The starting design was a 63-residue minibinder of two helices, directed against the nucleoid-associated protein APR03_000609 from Promicromonospora.

Target sequence: MSTTPEFDVKALAAQTRQMQESMARARERIEQLQATGNDGTGMVTATVGGDGRVLSLRIDPSVIDPTRPDVVEDLVVAATNTAIDALRDLHAESIGAVTEQIGGLLDGLDGSPFGGAGHVPPPEQHR

Starting design: PSFDFDLRILDAMEKNLPRALELLEEMEKDPKLDYEALEILAQIFKQNRELEREYEREREKER

The two are predicted to dock like this:
């Protein structure tokens, strides 16, 4: 922050370009994300992609019982929901990094002249 | 809660930036202060702040 009121167009342009690059990186990161979850015992593992699609399931044959399909169904639901919860956390991390920069852009405009005020603040008054 | 919502918010924020960069680049070429351009810039960045607030509200609903 400058000790004198000053509007720096070059700095704001650089910050805006950096924000654009950060958003592109966040989008690319999200598109490449994968998250895993298991049923709590490790017998079923689910993998989901960045858009929330289920990419794969691994099911240990020991839980496959033709007389009790409900067992494997419950384990798949648990593993998938755990993977989705993990993905939600990864999304929040990726987007949170970008959203922190928005305040910086508005702060960059705080030094802009105010037409209604008609004054340049005195240099010694700090702010 | 939809992962598509997250991507739509990010896309909306990104789409606001080319206009802001165009204005800033014009101001770099002509160093005269242009209060109309400054007002437009403030509106663009405030729109992105509002999108961020919408995103944060939706995240809090999911907790």

All structures and binding outcomes described here were computed, and none was measured.

The binder's first helix laid Leu10, Met13, Leu17, Leu21 and Leu24 along the target helix running from Leu12 to Arg27, while its Asp11, Glu14 and Glu25 formed salt bridges with target arginines. At one end, binder Phe3 lay against target Ile84, Leu87, Arg88 and His91. The second helix brought Phe45, Arg49, Glu52 and Tyr55 against the target stretch from Ile95 to Leu109. Each trial was compared with the best design so far, termed the parent.

## Trial 1

By the model's reckoning, D11R + K46G + E52M bound about as well as the parent, which was retained. Binder position 11 exchanged a salt bridge with target Arg27 for one with Glu31, and Gly46 gave up only a marginal contact. Met52 extended beyond target Thr99 to Ile102 and Leu106, but the combination brought no net benefit.

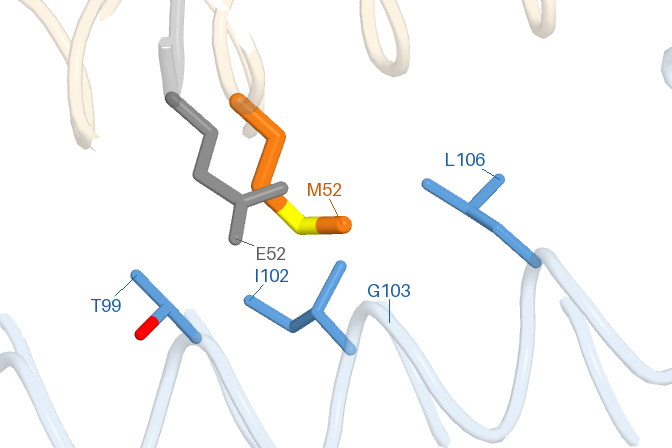
E52M beside target Thr99, Ile102 and Leu106, with the old side chain gray, the new one orange and target residues blue. Here and below, any dashes link polar atoms that lie close in one sampled model; the description keeps to bonds found in a majority of the models.

## Trial 2

With L10F + L38A + R49E, predicted affinity fell sharply, and the variant could not be placed reliably. In the parent, Leu10 had rested against target Met23, Ala26 and Arg27, Leu38 against Phe7, and Arg49 against Leu106. Crowding by the new ring, lost packing at alanine or the charge reversal could each have been responsible.

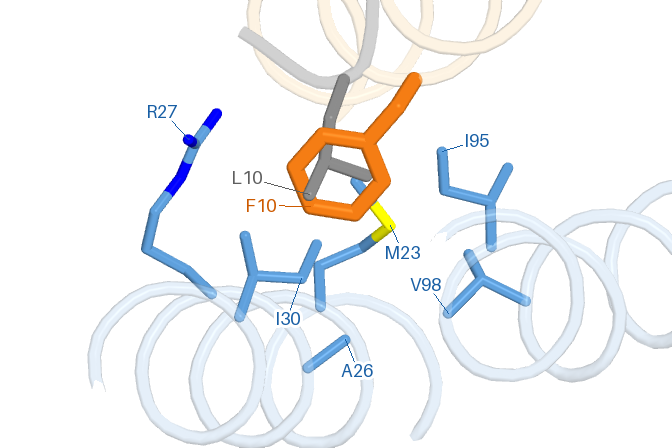
L10F among target Met23, Ala26, Arg27 and Ile30.

## Trial 3

In this binder, D6N + L10M + E52I strengthened predicted binding and produced a new parent. Met10 kept the leucine's partners and also reached target Ile30 and Ile95, while Ile52 added Ile102 to its contact with Thr99. Asn6 lost the hydrogen bond to target His91. Fuller nonpolar packing was a plausible cause of the gain, although no mutation was tested alone.

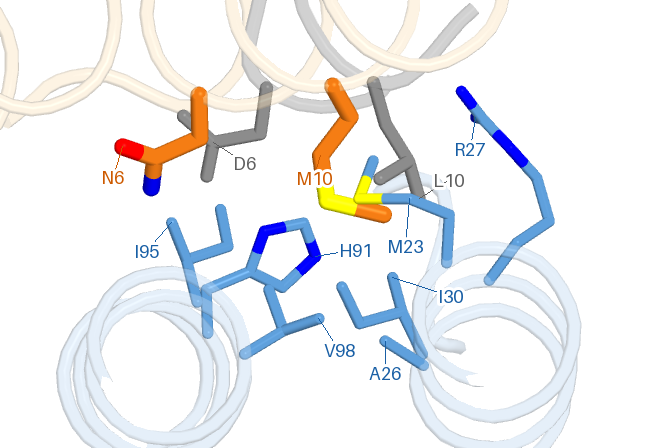
L10M and D6N near target Met23, Arg27, Ile30, His91 and Ile95.

## Trial 4

The model judged E25M + M27Q + E28D a far weaker binder than the parent and found no dependable arrangement for the complex. Methionine could not reproduce Glu25's salt bridge with target Arg17. Glutamine made position 27 polar where it had met target Phe7 and Val9, and aspartate shortened the side chain lying against Val9 and Lys10. Their separate costs remained unknown.

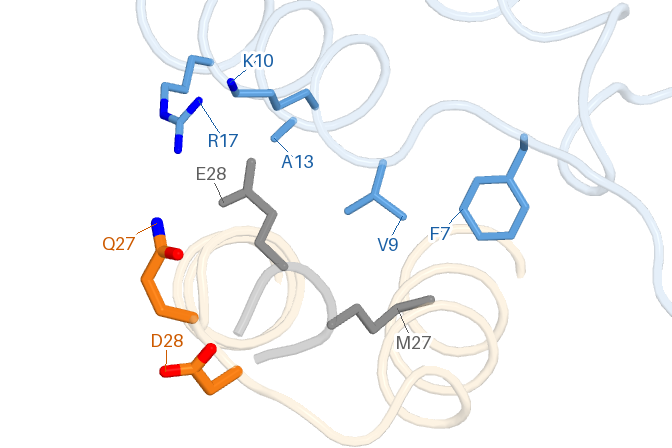
E28D and M27Q, overlaid on the parent's pose, near target Phe7, Val9 and Lys10.

## Trial 5

After E36D, affinity was expected to stay about the same, and the parent stood. Neither side chain made lasting contact with the target, which probably explained why shortening it while keeping its charge mattered little.

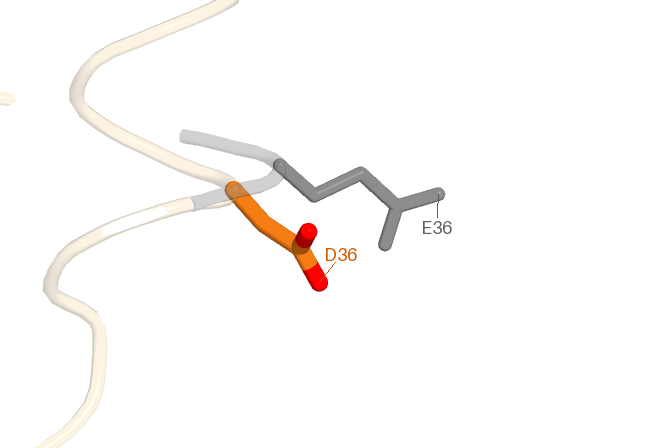
E36D, with no target residue close enough to be drawn.

## Trial 6

L17K + L21V + Y55M greatly reduced predicted binding and left the binder's placement uncertain. The parent's leucines had covered the target helix between Ala13 and Gln20, while Tyr55 had lain on Ile95 and Gly96 and hydrogen-bonded to the backbone of Ala92. Introducing a charge, shortening a side chain and removing a ring may have undermined both binder helices at once.

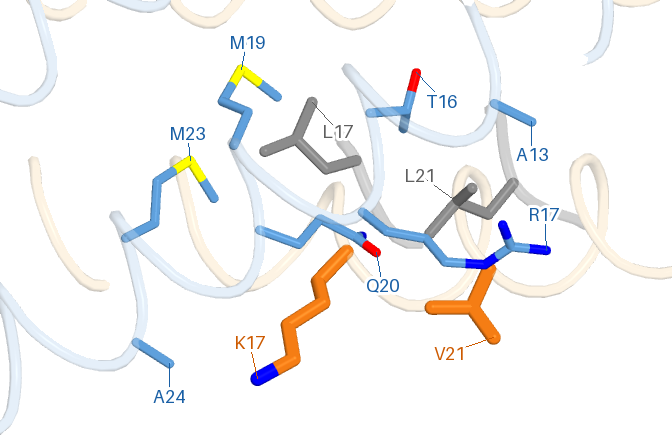
L17K and L21V facing target Ala13, Thr16, Arg17, Met19 and Gln20.

## Trial 7

According to the model, M10D + L33N + Y55F bound much more weakly than the parent. Asp10 formed a salt bridge with target Arg27 and still met Met23, but lost Ala26, Ile30 and Ile95, suggesting that an ion pair was poor compensation for nonpolar packing. Phe55 also forfeited the hydrogen bond to target Ala92, and Asn33 lost only glancing contacts, so the decline could not be assigned to one position.

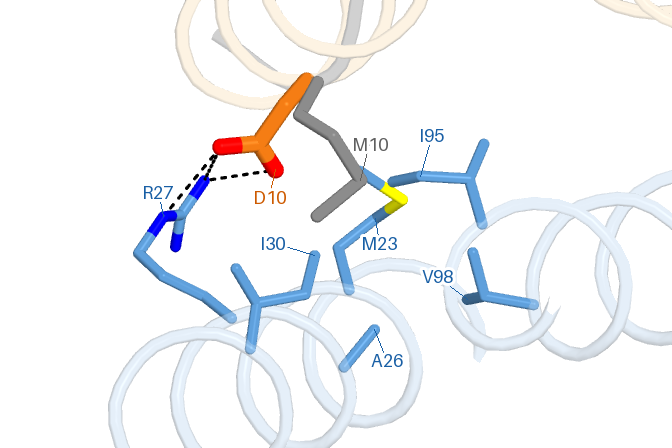
M10D among target Met23, Ala26, Arg27, Ile30 and Ile95.

## Trial 8

With Y35D, predicted affinity held steady, and the mutation was not adopted. Binder Tyr35 had rested on Pro122 in a target loop, whereas aspartate found no regular partner. That ring contact therefore appeared dispensable.

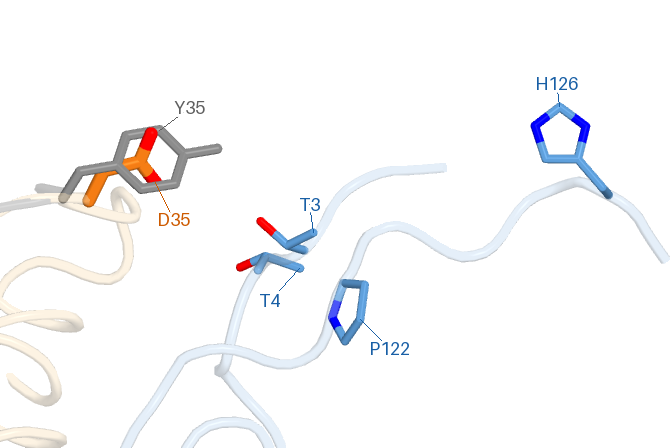
Y35D near target Thr3, Thr4, Pro122 and His126.

## Trial 9

L21I left modelled binding essentially unchanged, so leucine stayed. Isoleucine kept target Thr16 and Arg17 and traded Ala13 for Gln20. The site seemed to accept either shape of a similarly sized aliphatic side chain.

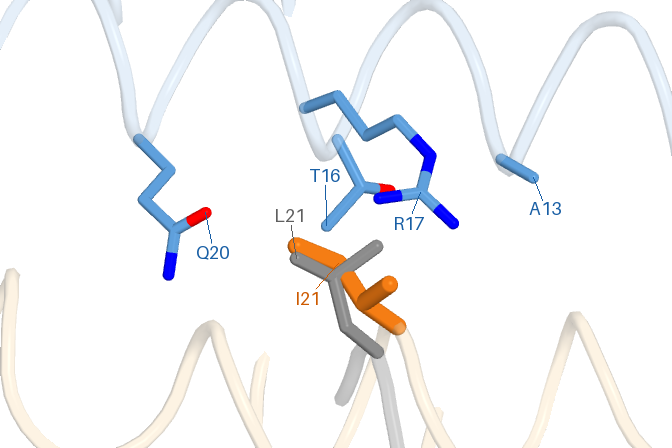
L21I against target Ala13, Thr16, Arg17 and Gln20.

## Trial 10

The model rated Y55W a stronger binder than the parent, which it replaced. Tryptophan gave up tyrosine's hydrogen bond to the backbone of target Ala92, instead packing against that residue as well as Ile95 and Gly96. The gain belonged to this single mutation, probably because the broader ring covered more of the shallow surface that alanine and glycine leave on a helix.

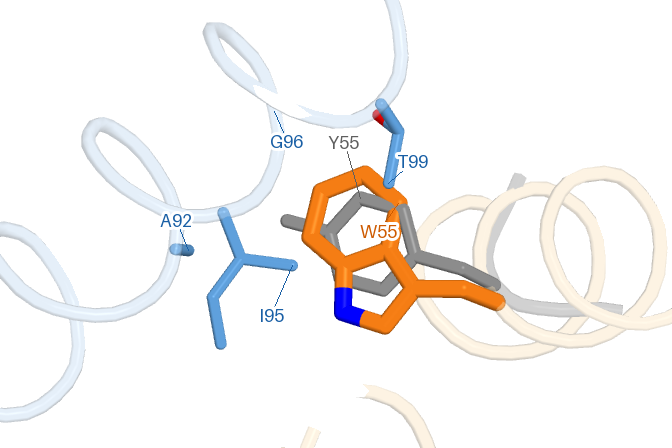
Y55W over target Ala92, Ile95, Gly96 and Thr99.

## Trial 11

Following N6L + L7N + I52P, computed affinity dropped steeply and the binder shifted on the target. Pro52 only grazed target Ile95 and Thr99, losing Ile102. Leu6 met target His91 and Asn7 hydrogen-bonded to Arg27, but binder Phe3 slid away from Leu87, Arg88 and His91. Proline, which lacks the amide hydrogen needed within a helix, was a likely but unproven cause.

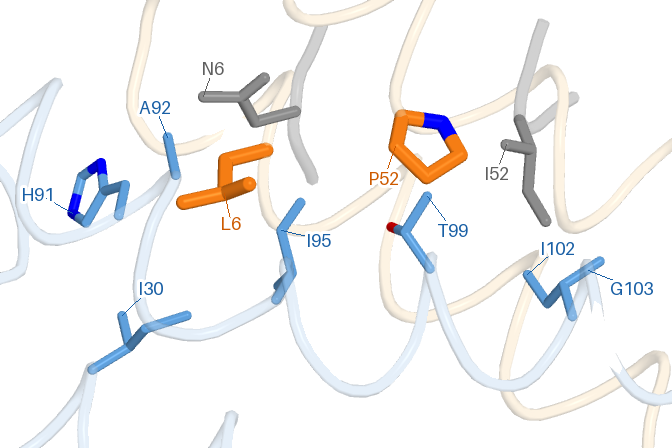
N6L and I52P near target His91, Ile95, Thr99 and Ile102.

## Trial 12

M10K + Y35F + R49E severely weakened predicted binding, and no credible pose emerged. Lysine put a positive charge into Met10's largely nonpolar site beside target Arg27. Glutamate replaced an arginine that had hydrogen-bonded to the backbone of target Leu106 and paired with Asp110, so repulsion was plausible at both positions. Binder Tyr35 had made no stable contact in this parent.

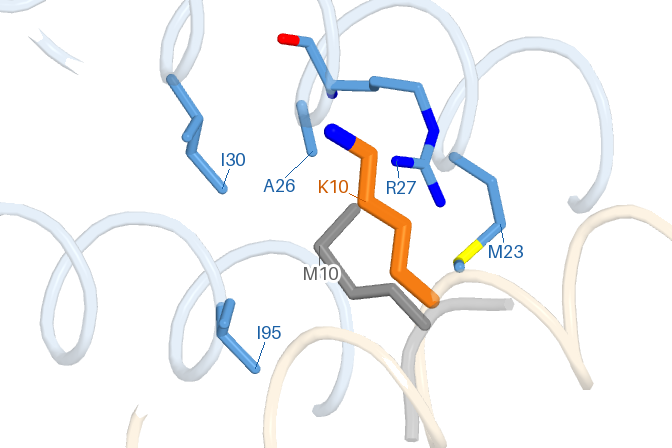
M10K, overlaid on the parent's pose, among target Met23, Arg27, Ile30 and Ile95.

## Trial 13

By the model's estimate, L7F + P18K + E22K bound more strongly than the parent and succeeded it. Binder Leu7 had only brushed target Arg27, whereas the new ring packed against His91. Position 18 still skimmed target Gln20, and position 22 remained out of contact. Aromatic packing may have helped, as may removing a proline from the first helix, but the effects were not separated.

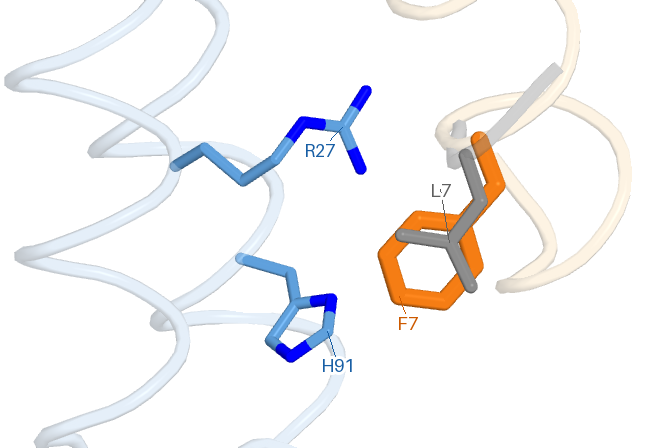
L7F near target Arg27 and His91.

## Trial 14

With P1M + L17F + W55Y, expected affinity barely moved, and the parent was kept. Binder Phe17 added target Thr16 and Ile102 to the existing contacts with Met19 and Gln20, while Tyr55 retained only Ile95. Position 1 remained marginal. A gain at position 17 may have offset the loss of tryptophan.

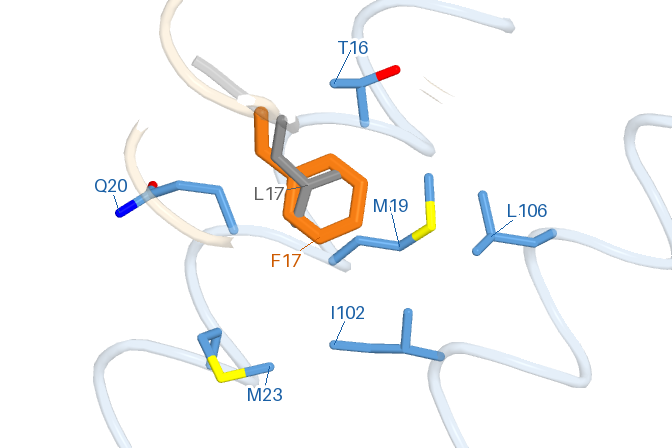
L17F among target Thr16, Met19, Gln20 and Ile102.

## Trial 15

Y35F made no appreciable difference to predicted binding and was not carried forward. Tyrosine had lain against target Val120 and Pro123 in this parent, and phenylalanine maintained neither contact. As in trial 8, this part of the target loop seemed to contribute little.

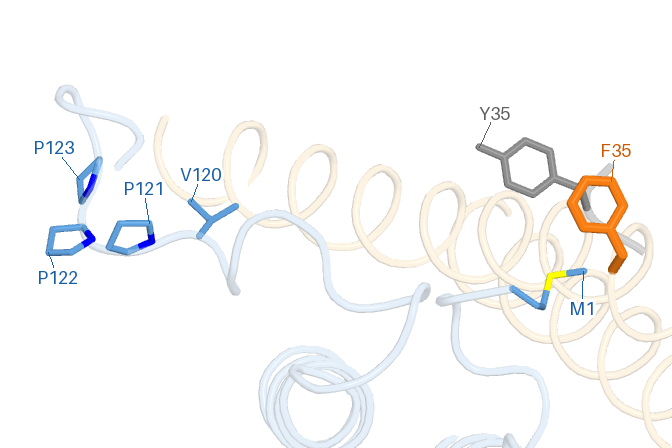
Y35F near target Val120, Pro121, Pro122 and Pro123.

## Trial 16

The model made S2M + F3Y + L38Y a weaker binder than the parent. Tyr3 kept target His91 but lost Ile84, Leu87 and Arg88, perhaps because its hydroxyl fitted poorly among them. Tyr38 kept target Phe7 and Phe114 while exchanging Val120 for Pro113, and position 2 stayed out of contact. The contacts pointed toward position 3 without isolating it.

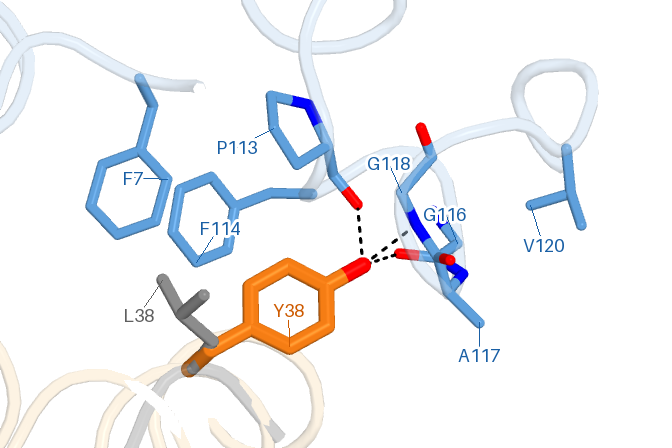
L38Y near target Phe7, Pro113, Phe114 and Val120.

## Trial 17

After M27R + E28K + L41D, predicted affinity decreased. Binder Arg27 lost methionine's contact with target Phe7 and scarcely reached Val9. Lys28 lay against target Val9 and the like-charged Lys10, while Asp41 set a carboxylate against Phe114. Each new charge thus met a nonpolar neighbor, which may have accounted for the decline.

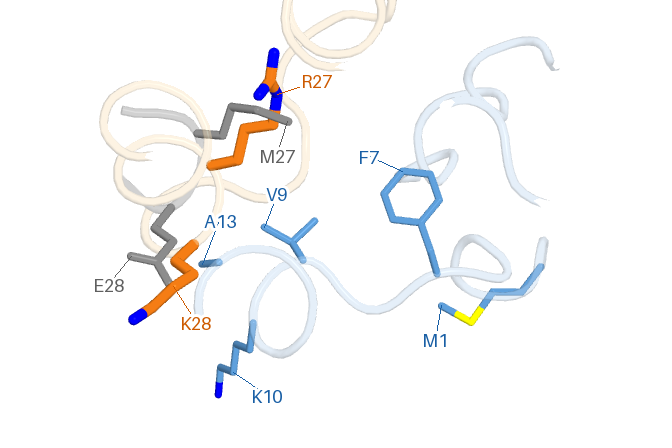
E28K and M27R near target Phe7, Val9 and Lys10.

## The final design and the target's preferences

The best design came from trial 13 and carried D6N + L7F + L10M + P18K + E22K + E52I + Y55W. It was predicted to bind far better than the starting design, with a confidently modelled interface.

Final design: PSFDFNFRIMDAMEKNLKRALKLLEEMEKDPKLDYEALEILAQIFKQNRELIREWEREREKER

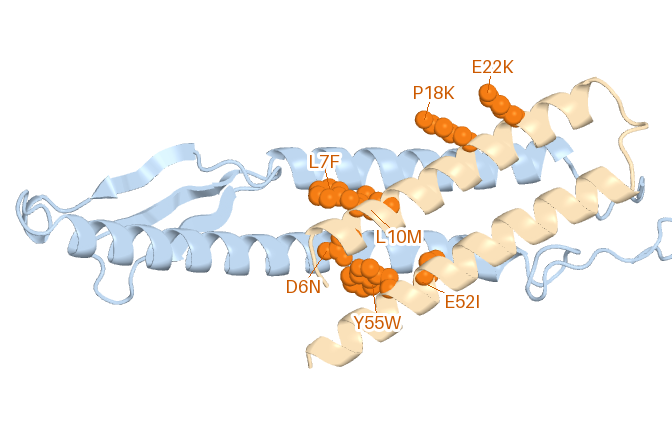
The whole final complex, with the target pale blue, the binder pale orange and side chains that differ from the start as orange spheres.

The predictions favored continuous nonpolar packing along both binder helices. The clearest preference was for a broad ring, tryptophan, at position 55, over target Ala92, Ile95 and Gly96. With less certainty, because mutations came in groups, they favored flexible methionine at position 10 between target Met23, Ile30 and Ile95, isoleucine at 52 against Thr99 and Ile102, and phenylalanines at 3 and 7 around His91. Binder positions 17, 21, 24 and 27 supplied hydrophobic side chains along the target's first helix, and Leu38, Leu41 and Phe45 gathered around target Phe114. Complementary charges completed the interface, with binder Asp11 and Glu14 at target Arg27, and binder Arg49 at target Asp107 and Asp110.

Combinations predicted to weaken binding included those with charges at binder positions 10, 17, 27 or 41, phenylalanine at 10, glutamate at 49, proline at 52 or tyrosine at 3, making these the substitutions to avoid. Positions 35 and 36 tolerated the changes tried, and position 21 accepted leucine or isoleucine.